# Fitting an antibody Fv to a HutD/Ves family protein

The starting design is an antibody Fv modelled against a HutD/Ves family protein from Burkholderiaceae. It sits across several strands and their neighbouring loops, with the end of the target chain held between its heavy and light domains.

Target sequence: MKPEAAAPSSAASAAQVAVRRFEYAQLQAEPWANGNGITRTIARGSAAGHGEDTDWRVSLATLNTSARFSQFAGFERTFVLLDEGAVKLRSQEVRIDAQRGQPVHFSGDLDLWSTLSTAPVNALNVMTRRGRCGSSVSVLSGSSSIAAAPIRLLIGLSGQWSVRGGMLDGVLLGPLQGILIERSREPLDLVPLGAGAELISITIAPLSL

Starting design: VH: QVQLQESGPGLVKPSETLSLTCTVSGFSESKRIDHWVRQAPGKGLEWLGVIYNGTTTVYNTPFTSRLTISVDTSKNQFSLKLSSVTAADTAVYYCARVTEEEGNHWGQGTLVTVSS VL: EIVLTQSPDFQSVTPKEKVTITCRASQSVSSSLHWYQQKPDQSPKLLIKHASQSASGIPSRFSGSGSGTDFTLTINSLEAEDAATYYCQQDYSERVTFGQGTKLEIK

Predicted structure:
């Protein structure tokens, strides 16, 4: 019996592993109203994997100058500077220093001013709605095995990487090339293809007490 | 293996502050979501509040004026302070921690009695 | 505040029979509804997360269903060790709430 390719039930479609490849050049650039930066959304979704809520978002920002950071009340944020330099995030209560490749975490409720040591710089933003889902963001530099998760994003930072395992075996990721993987139950192996390679691994999962 | 253990006085006088500490061992993740839940004798579970990554707190509405949840990352501990207690605050107090990678973990609970 | 109302409040059940416990939320919680088992003098134990996913190590006789406002916990063939109080819990809101509990006894 051959599977029908047309409009299968949503239950059958929701049960399957979903993979979407992307790269920086293909992402829609959305300039900020104040002209001080650009946002490129990579992906967004709900904590449950269905429904209309936006509970998480992963985006790339280009910061053109020191400026006020947008607030995203009710979200937790992870910020990863992708270029050499430093970004200082400040409020009256909080001091956060970001360096290339070192994730920093903070509340989206904060009213922060950014100060750039150099400009422009690119940064990754991972946002999750507080209480509904969480994220884990790591920058990898050596061969690694990453556990199964409901939502995984892999984004090359430097060098070339090989993804090993299952239907993704042999996929290559260069700088700012990535894959979104949903509903996979299998771990993946990530292998750098040269010294100094770096890869960003993002896991997003619903939370429960 | 992640383990949580509540500690603190089992007896607190009315009008004083109930103070408990949850000590976490075996934990390897930097992100953490730390809850306090209580259960009066013979009653159901009552959520008290949460602290996200040691910084952002949310308290159950009846407790917003009396409850403080805080962390001490150097000791891998988080704490509960409940001020102006009455006999209605007599309960078993549970701490719990949620992480994306290690799931949820609960302490064994500790009974706190509010009595003269 | 999202109120969770369980039914029944208690039930006496013969072993091997099917048990159904319901939880109704005062507003939609999508699939952010979880089920706990609590035996006397023990901490709550997560059984079902996100409406229908079994927690690690939970026997297959426990299952959950529903979304939105109406949820069900089912025990397909009750065993003596299943005598406990069962709670539904939501974390769709940043303020967590529990149902009032359902106590199961063995006849």
């Amino acid at each position: 019996m051959k599977p029908e390719a047309a409009a299968p039930s949503s239950a059958a479609s929701a049960a399957q592993v979903a993979v979407r490849r992307f790269e920086y050049a293909q992402l829609q650039a959305e300039p900020w109203a104040n002209g001080n930066g650009i946002t490129r959304t990579i992906a967004r979704g709900s904590a449950a994997g269905h429904g209309e809520d936006t509970d998480w978002r992963v985006s790339l920002a280009t910061l053109n100058t020191s400026a006020r950071f947008s607030q995203f009340a009710g979200f937790e944020r992870t910020f990863v500077l992708l270029d050499e330099g430093a970004v200082k995030l400040r409020s009256q209560e909080v001091r956060i220093d970001a360096q290339r490749g070192q994730p920093v975490h903070f509340s989206g409720d904060l009213d922060l001013w950014s100060t750039l040591s150099t400009a422009p710089v690119n940064a990754l933003n991972v946002m999750t709605r507080r209480g509904r889902c969480g994220s884990s963001v790591s920058v990898l530099s050596g061969s690694s095995s990453i556990a199964a998760a409901p939502i995984r994003l892999l984004i090359g930072l430097s060098g070339q990487w090989s993804v090993r395992g299952g239907m993704l075996d042999g996929v290559l990721l260069g700088p700012l090339q990535g894959i979104l993987i949903e509903r996979s139950r299998e771990p993946l192996d990530l292998v750098p293809l040269g010294a100094g390679a770096e890869l960003i691994s993002i896991t997003i999962a619903p939370l429960s007490l | 293996q992640v383990q949580l253990q509540e500690s603190g006085p089992g007896l607190v006088k009315p009008s004083e502050t109930l103070s408990l500490t949850c000590t976490v061992s075996g934990f390897s993740e930097s992100k953490r979501i730390d809850h306090w839940v209580r259960q009066a004798p013979g009653k159901g579970l009552e959520w008290l509040g949460v602290i996200y990554n040691g910084t952002t707190t949310v308290y159950n509405t009846p407790f917003t004026s009396r409850l403080t949840i805080s962390v001490d990352t150097s000791k891998n501990q988080f704490s509960l302070k409940l001020s102006s207690v009455t006999a209605a605050d007599t309960a078993v107090y549970y701490c719990a921690r949620v992480t994306e990678e290690e799931g949820n973990h609960w302490g064994q609970g500790t009974l706190v009695t509010v009595s003269s | 505040e999202i109120v969770l109302t369980q039914s029944p409040d208690f039930q006496s059940v013969t072993p091997k029979e099917k048990v159904t416990i319901t939880c109704r939320a005062s507003q939609s919680v999508s699939s952010s509804l979880h089920w706990y088992q609590q035996k006397p003098d023990q901490s709550p134990k997560l059984l079902i997360k996100h409406a229908s996913q079994s927690a690690s190590g939970i026997p297959s006789r426990f299952s959950g269903s529903g979304s939105g406002t109406d949820f069900t916990l089912t025990i397909n063939s009750l065993e003596a060790e299943d005598a406990a109080t069962y709670y539904c819990q939501q974390d769709y809101s940043e303020r967590v709430t529990f149902g009032q509990g359902t106590k199961l006894e063995i006849k």

All structures and outcomes described here are computed predictions that no experiment has verified. Binder residues carry H: or L: for the heavy or light chain, and target residues have no prefix. Numbering runs sequentially along each chain and follows no antibody scheme.

On the strands, H:Lys31 reaches Thr78, His105 and Ser135, while H:Glu100 lies against Ser135 and Thr203 through Ala205. H:Tyr52, H:Thr56 and L:Tyr92 meet the loop from Arg130 to Arg132. Both chains surround the target's tail, Pro206 through Leu209. Each variant is built on and compared with the current lead, the best design up to that point.

## The strand face and the Arg132 loop

The short version for H:K31W is that binding is likely far worse. In the current lead, this CDR-H1 lysine hydrogen-bonds to Thr78 and to both the side chain and backbone of Ser135, and it rests against His105. The tryptophan variant has no reliable pose. A bulky, rigid ring probably cannot reach these polar partners as a flexible lysine does.

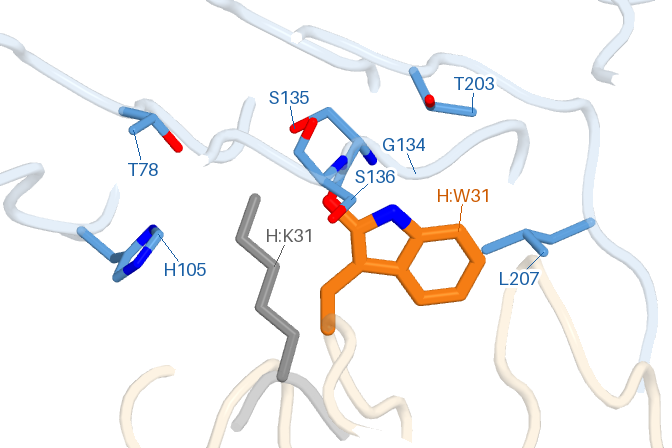
H:K31W near target Thr78, His105 and Ser135, with the old side chain in gray, the new one in orange and target residues in blue. Only one of the repeated predictions is pictured each time, with dashes for its possible hydrogen bonds; the text follows the consensus of the predictions, so the two can differ.

Applied to the current lead, L:Y92D is predicted to disfavor binding strongly. The CDR-L3 tyrosine hydrogen-bonds to Asp53 and lies against Arg132, to which its backbone also bonds. With aspartate, the complex cannot be placed with confidence. One plausible cause is repulsion between the new negative charge and Asp53.

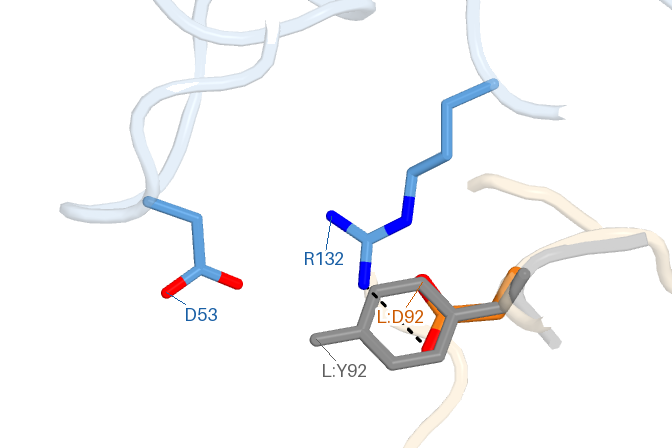
L:Y92D with target Asp53 and Arg132.

## Around the target's tail

The H:N104I variant is one to drop, with far weaker predicted binding. This CDR-H3 asparagine touches Leu209 and hydrogen-bonds to its backbone. The variant's contacts are uncertain, but an isoleucine side chain cannot form hydrogen bonds, which suggests that this position needs a polar group.

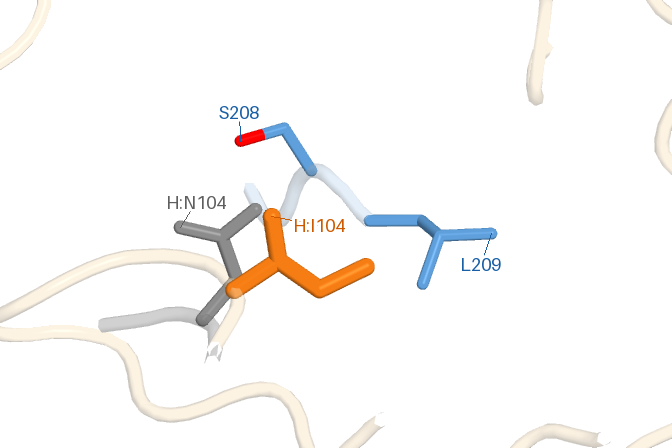
H:N104I laid onto the earlier design's pose, beside target Ser208 and Leu209.

Relative to the current lead, H:H35M greatly weakens the modelled association. The CDR-H1 histidine sits against Leu209, and no dependable arrangement emerges for methionine. Although methionine seems a natural partner for leucine, the site may depend on histidine's compact shape or polar nitrogens.

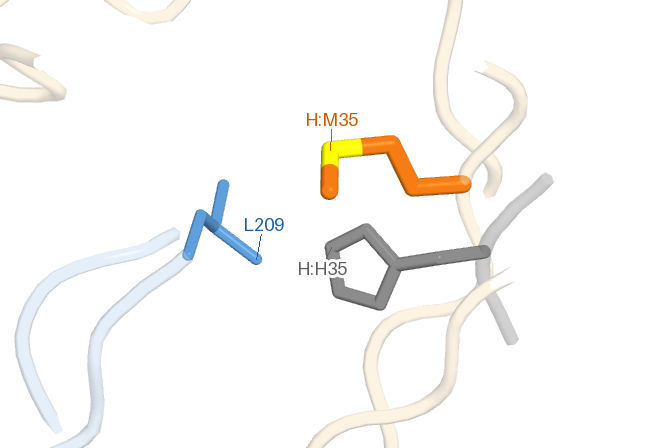
H:H35M next to target Leu209.

Variant L:H50L brings a predicted loss of affinity. The CDR-L2 histidine lies against Pro206 and Leu207, whereas the leucine's placement is unresolved. Flat rings often stack well on proline, and a branched side chain may fit that surface less closely.

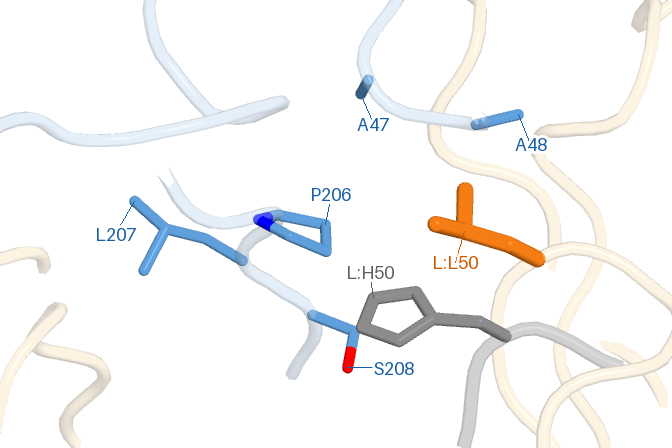
L:H50L with target Pro206, Leu207 and Ser208.

## From the centre of the site to its rim

In short, H:K31M + H:Y52Q + H:T56H likely binds far worse. Methionine removes the amino group that bonds to Thr78 and Ser135. In CDR-H2, the other edits replace a tyrosine lying over Arg130 and Gly131 and a threonine touching Arg130. No trustworthy pose results, and the loss cannot be assigned to any single edit.

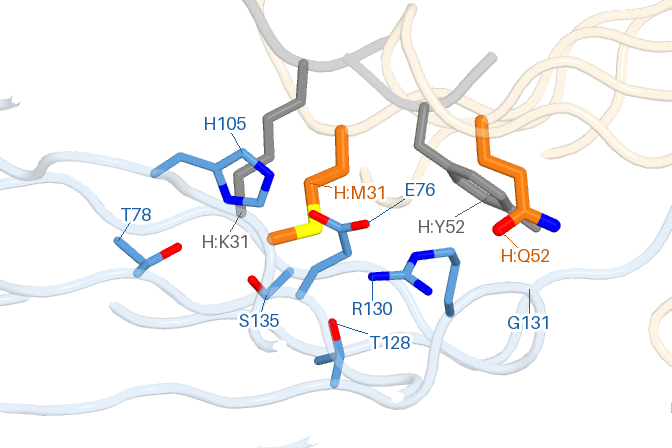
H:K31M + H:Y52Q among target Thr78, His105, Arg130, Gly131 and Ser135.

Made on the current lead, H:H35F is expected to disfavor binding heavily. Phenylalanine keeps a ring at the position facing Leu209, yet the binding geometry becomes uncertain. Together with the methionine result, this suggests that neither hydrophobicity nor aromaticity is enough to replace the small, polar histidine ring.

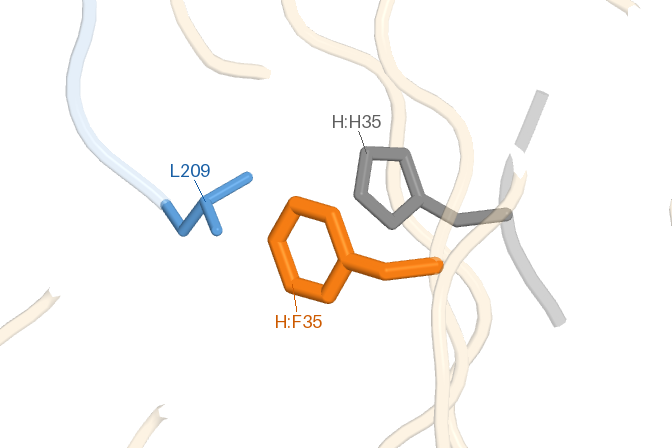
H:H35F beside target Leu209.

The L:S31R variant is set aside, as it is predicted to bind worse. This CDR-L1 serine only grazes Ala48 and the target's His50, and the arginine variant cannot be positioned reliably. Since there is little contact to lose, the cost may come from adding a long, charged side chain at the rim.

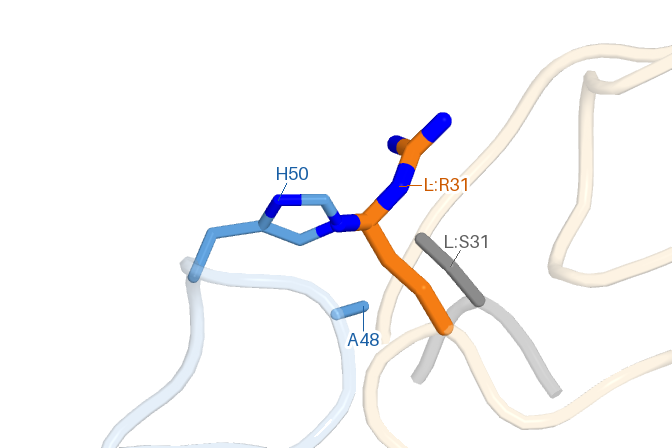
L:S31R near target Ala48 and His50.

Compared with the current lead, H:Y52N + L:H34F + L:Y92R sharply weakens the computed association. Beforehand, H:Tyr52 covers Arg130 and Gly131, L:His34 in CDR-L1 touches Ser208, and L:Tyr92 engages Asp53 and Arg132. The new contacts are unresolved. An arginine next to Arg132 or a nonpolar ring next to Ser208 could be unfavorable, but the variant isolates neither effect.

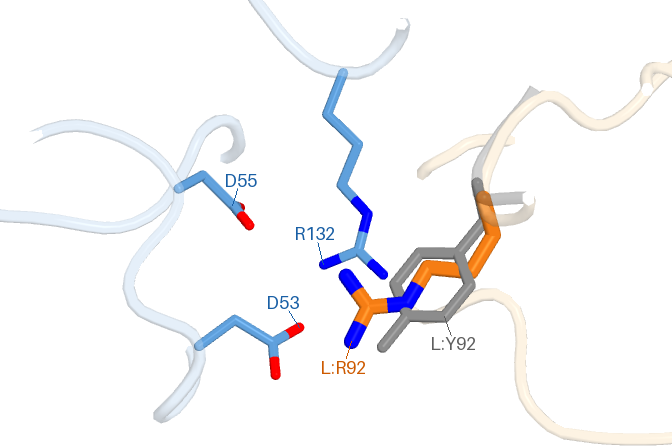
L:Y92R laid onto the earlier design's pose, with target Asp53, Asp55 and Arg132.

## CDR-H3 on the strands

Variant H:E100V gives a large predicted gain in affinity and becomes the current lead. The glutamate lies along Ser135 and Thr203 through Ala205, hydrogen-bonding to the backbones of Ser136, Ile204 and Ala205. Valine gives up those bonds and nestles against Gly134, Ser135, Ser136, Thr203 and Leu207. The neighbouring H:Glu101 also settles against Ser136.

Burying a carboxylate means stripping away its water, a cost that hydrogen bonds do not always repay. A compact, nonpolar side chain probably covers this patch at less expense.

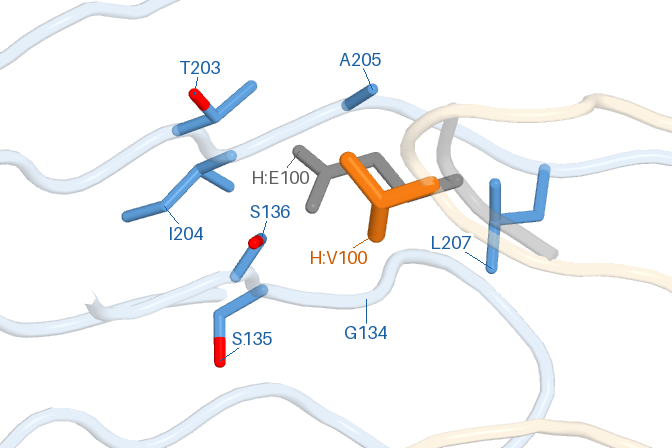
H:E100V among target Gly134 to Ser136, Thr203 to Ala205, and Leu207.

## CDR-H2 and the CDR1 loops

For H:T55V, the likely result is no real change in binding, and the current lead keeps threonine. Neither residue makes a lasting target contact from this CDR-H2 position. Exchanging a hydroxyl for a methyl group presumably matters little there.

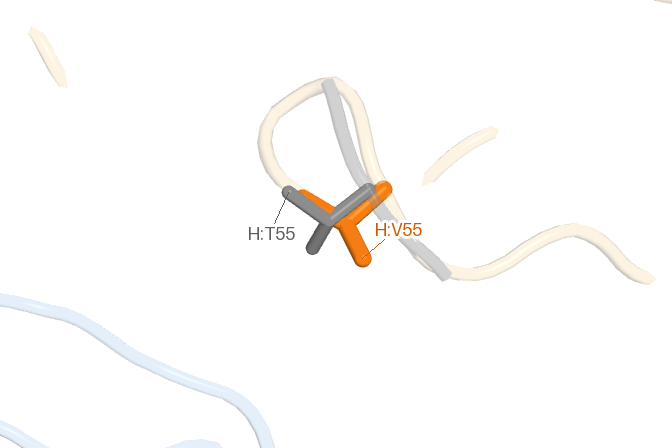
H:T55V, with no target residue close enough to be drawn.

Applied to the current lead, L:S31N is predicted to be about neutral and is not carried forward. In this lead the serine hydrogen-bonds to the target's His50, whereas asparagine leans on Ala48 instead. The rim seems to accept a modest polar residue more readily than it does arginine.

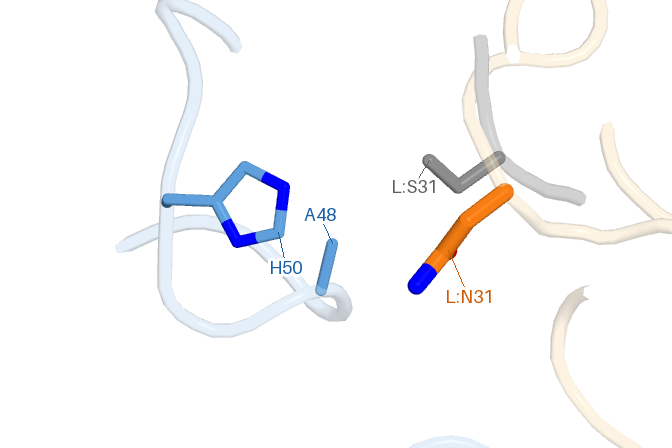
L:S31N with target Ala48 and His50.

The H:H35I + H:Y52D + H:T56Y variant is dropped for far worse predicted binding. It replaces the histidine against Leu209, the threonine against Arg130, and the tyrosine that covers Arg130 and Gly131 and now bonds to the Gly131 backbone. No clear pose emerges. The earlier results at H:His35 make that edit a suspect, but either CDR-H2 edit could contribute.

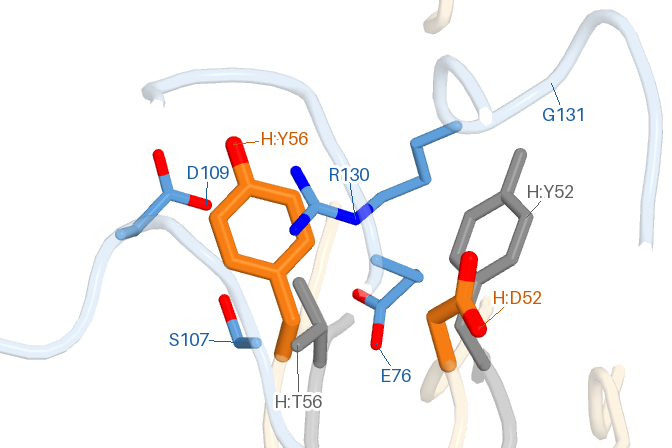
H:Y52D + H:T56Y near target Glu76, Ser107, Asp109, Arg130 and Gly131.

## Polar contacts at Ser208 and Ser135

Relative to the current lead, H:N104Q strengthens the predicted association and is carried forward with H:E100V. In the lead it is made from, the asparagine touches Leu209 without its original hydrogen bond. Glutamine, longer by a methylene group, bonds to Ser208, so the extra reach probably puts the amide in a more useful place.

Other contacts shift too. H:Ile33 meets Leu207, H:His35 bonds to the Leu209 backbone, and H:Tyr52 trades close contact with Gly131 for Glu76. Meanwhile H:Asn53 loses a hydrogen bond to Glu76, and H:Val98 loses touch with Leu207. The gain may reflect this whole rearrangement.

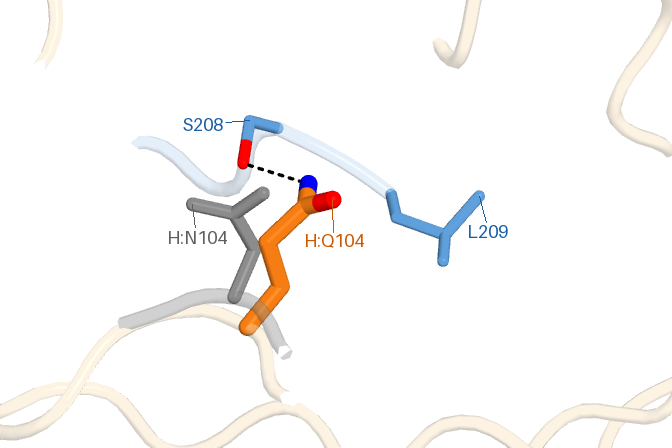
H:N104Q beside target Ser208 and Leu209.

Variant H:K31R shows a loss in predicted affinity, so lysine stays. Arginine preserves the hydrogen bonds to the Thr78 and Ser135 side chains and the contact with His105. It loses lysine's close fit against Ser135 and the bond to that residue's backbone. Positive charge alone appears insufficient, and the smaller tip of lysine may suit the site better than a broad guanidinium group.

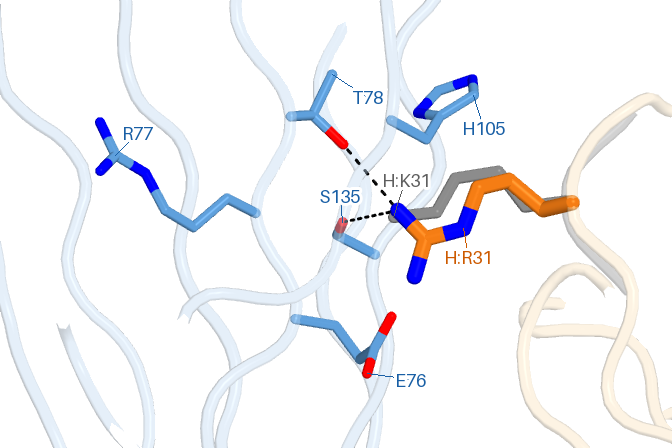
H:K31R with target Thr78, His105 and Ser135.

## CDR-L3 and the edges of the site

The short version for H:T55V + L:S31T + L:D91S is likely better binding, and all three edits enter the current lead. H:Val55 now brushes His105, where threonine had no stable contact. L:Thr31 skims Ala48, where serine skimmed both Ala48 and the target's His50. H:Thr56 also gains contact with Glu76.

The largest change in contacts is in CDR-L3. L:Asp91 lies against Gly131, Ser208 and Leu209 and bonds to the Leu209 backbone. Serine instead bonds to the backbones of Gly131 and Leu207, and its own backbone pairs with that of Arg132. A small, neutral hydroxyl may fit better between loop and tail. H:T55V alone was about neutral on an earlier lead, but neither light-chain edit is tested separately, so the credit belongs to the combination.

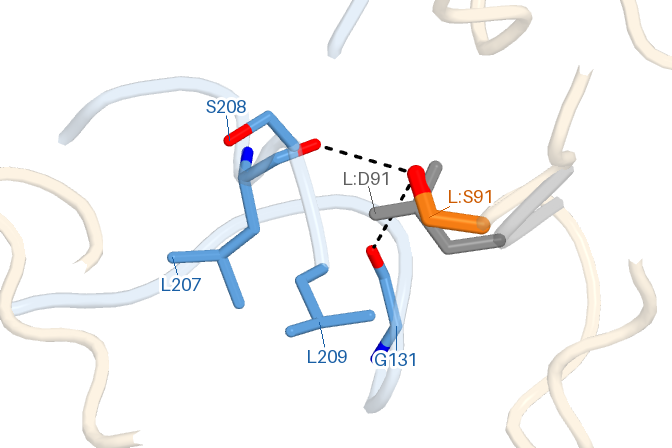
L:D91S among target Gly131, Leu207, Ser208 and Leu209.

Applied to the current lead, L:Y92G leaves predicted binding about the same, and tyrosine is retained. In this lead the tyrosine rests against Arg132 and bonds to it through both side chain and backbone. Glycine keeps the backbone bond, while L:Ser91 gains close contact with Gly131. The ring therefore seems dispensable here. That fits the idea that aspartate's charge caused the earlier loss, although the two edits were made on different leads.

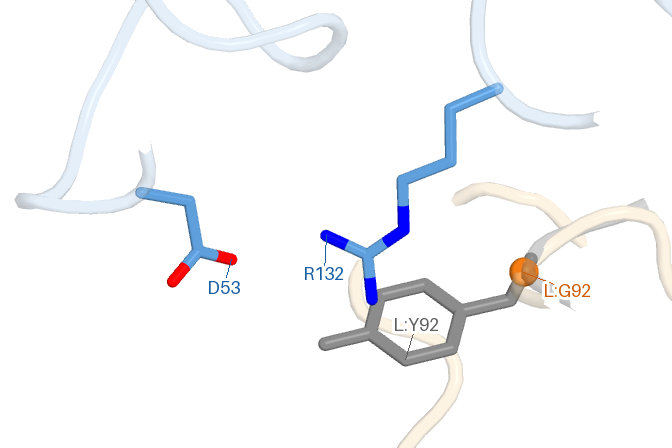
L:Y92G near target Asp53 and Arg132.

## The whole interface

The best design overall carries H:T55V + H:E100V + H:N104Q + L:S31T + L:D91S. It is predicted to bind far better than the start, and its interface is modelled with confidence.

Final design: VH: QVQLQESGPGLVKPSETLSLTCTVSGFSESKRIDHWVRQAPGKGLEWLGVIYNGVTTVYNTPFTSRLTISVDTSKNQFSLKLSSVTAADTAVYYCARVTVEEGQHWGQGTLVTVSS VL: EIVLTQSPDFQSVTPKEKVTITCRASQSVSTSLHWYQQKPDQSPKLLIKHASQSASGIPSRFSGSGSGTDFTLTINSLEAEDAATYYCQQSYSERVTFGQGTKLEIK

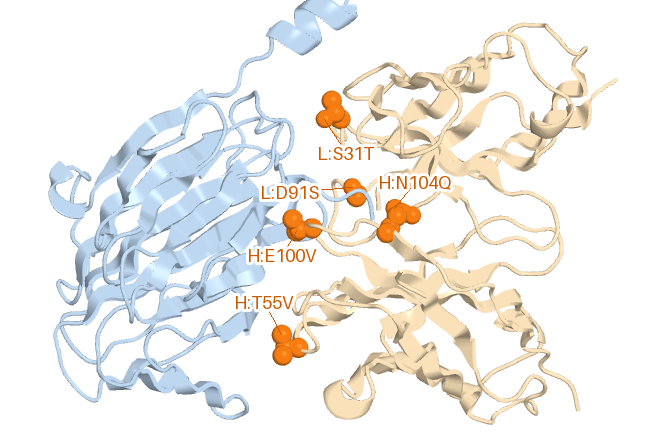
The final complex, with the target in pale blue, the binder in pale orange and side chains that differ from the start as orange spheres.

On the target's strands, the predictions favor lysine at H:31 to bond with Thr78 and Ser135, and a small nonpolar residue such as valine at H:100 to cover Gly134, Ser135 and Thr203.

Around the tail, they favor a mix of close fit and hydrogen bonding: histidine at H:35 for Leu209, glutamine at H:104 for Ser208, and histidine at L:50 along Pro206 to Ser208. In the final model, H:Val98, H:Trp106 and L:Val96 give Leu209 nonpolar surroundings, while L:His34 and L:Gln89 bond to the Ser208 backbone, though none of these is tested alone.

At the Arg130 to Arg132 loop, the favored design uses a small polar serine at L:91 and the backbone of L:92. H:Tyr52 and H:Thr56 lie against Glu76 and Arg130, and L:Glu94 forms a salt bridge with Arg130. Support for these side chains is less direct, coming from combined edits or modelled contacts alone.

The predictions argue against tryptophan or arginine at H:31, glutamate at H:100, aspartate at L:92 and arginine at L:31. They also disfavor the nonpolar replacements tried at H:35, H:104 and L:50, probably because this leucine-rich tail needs well-shaped, polar partners as well as hydrophobic cover.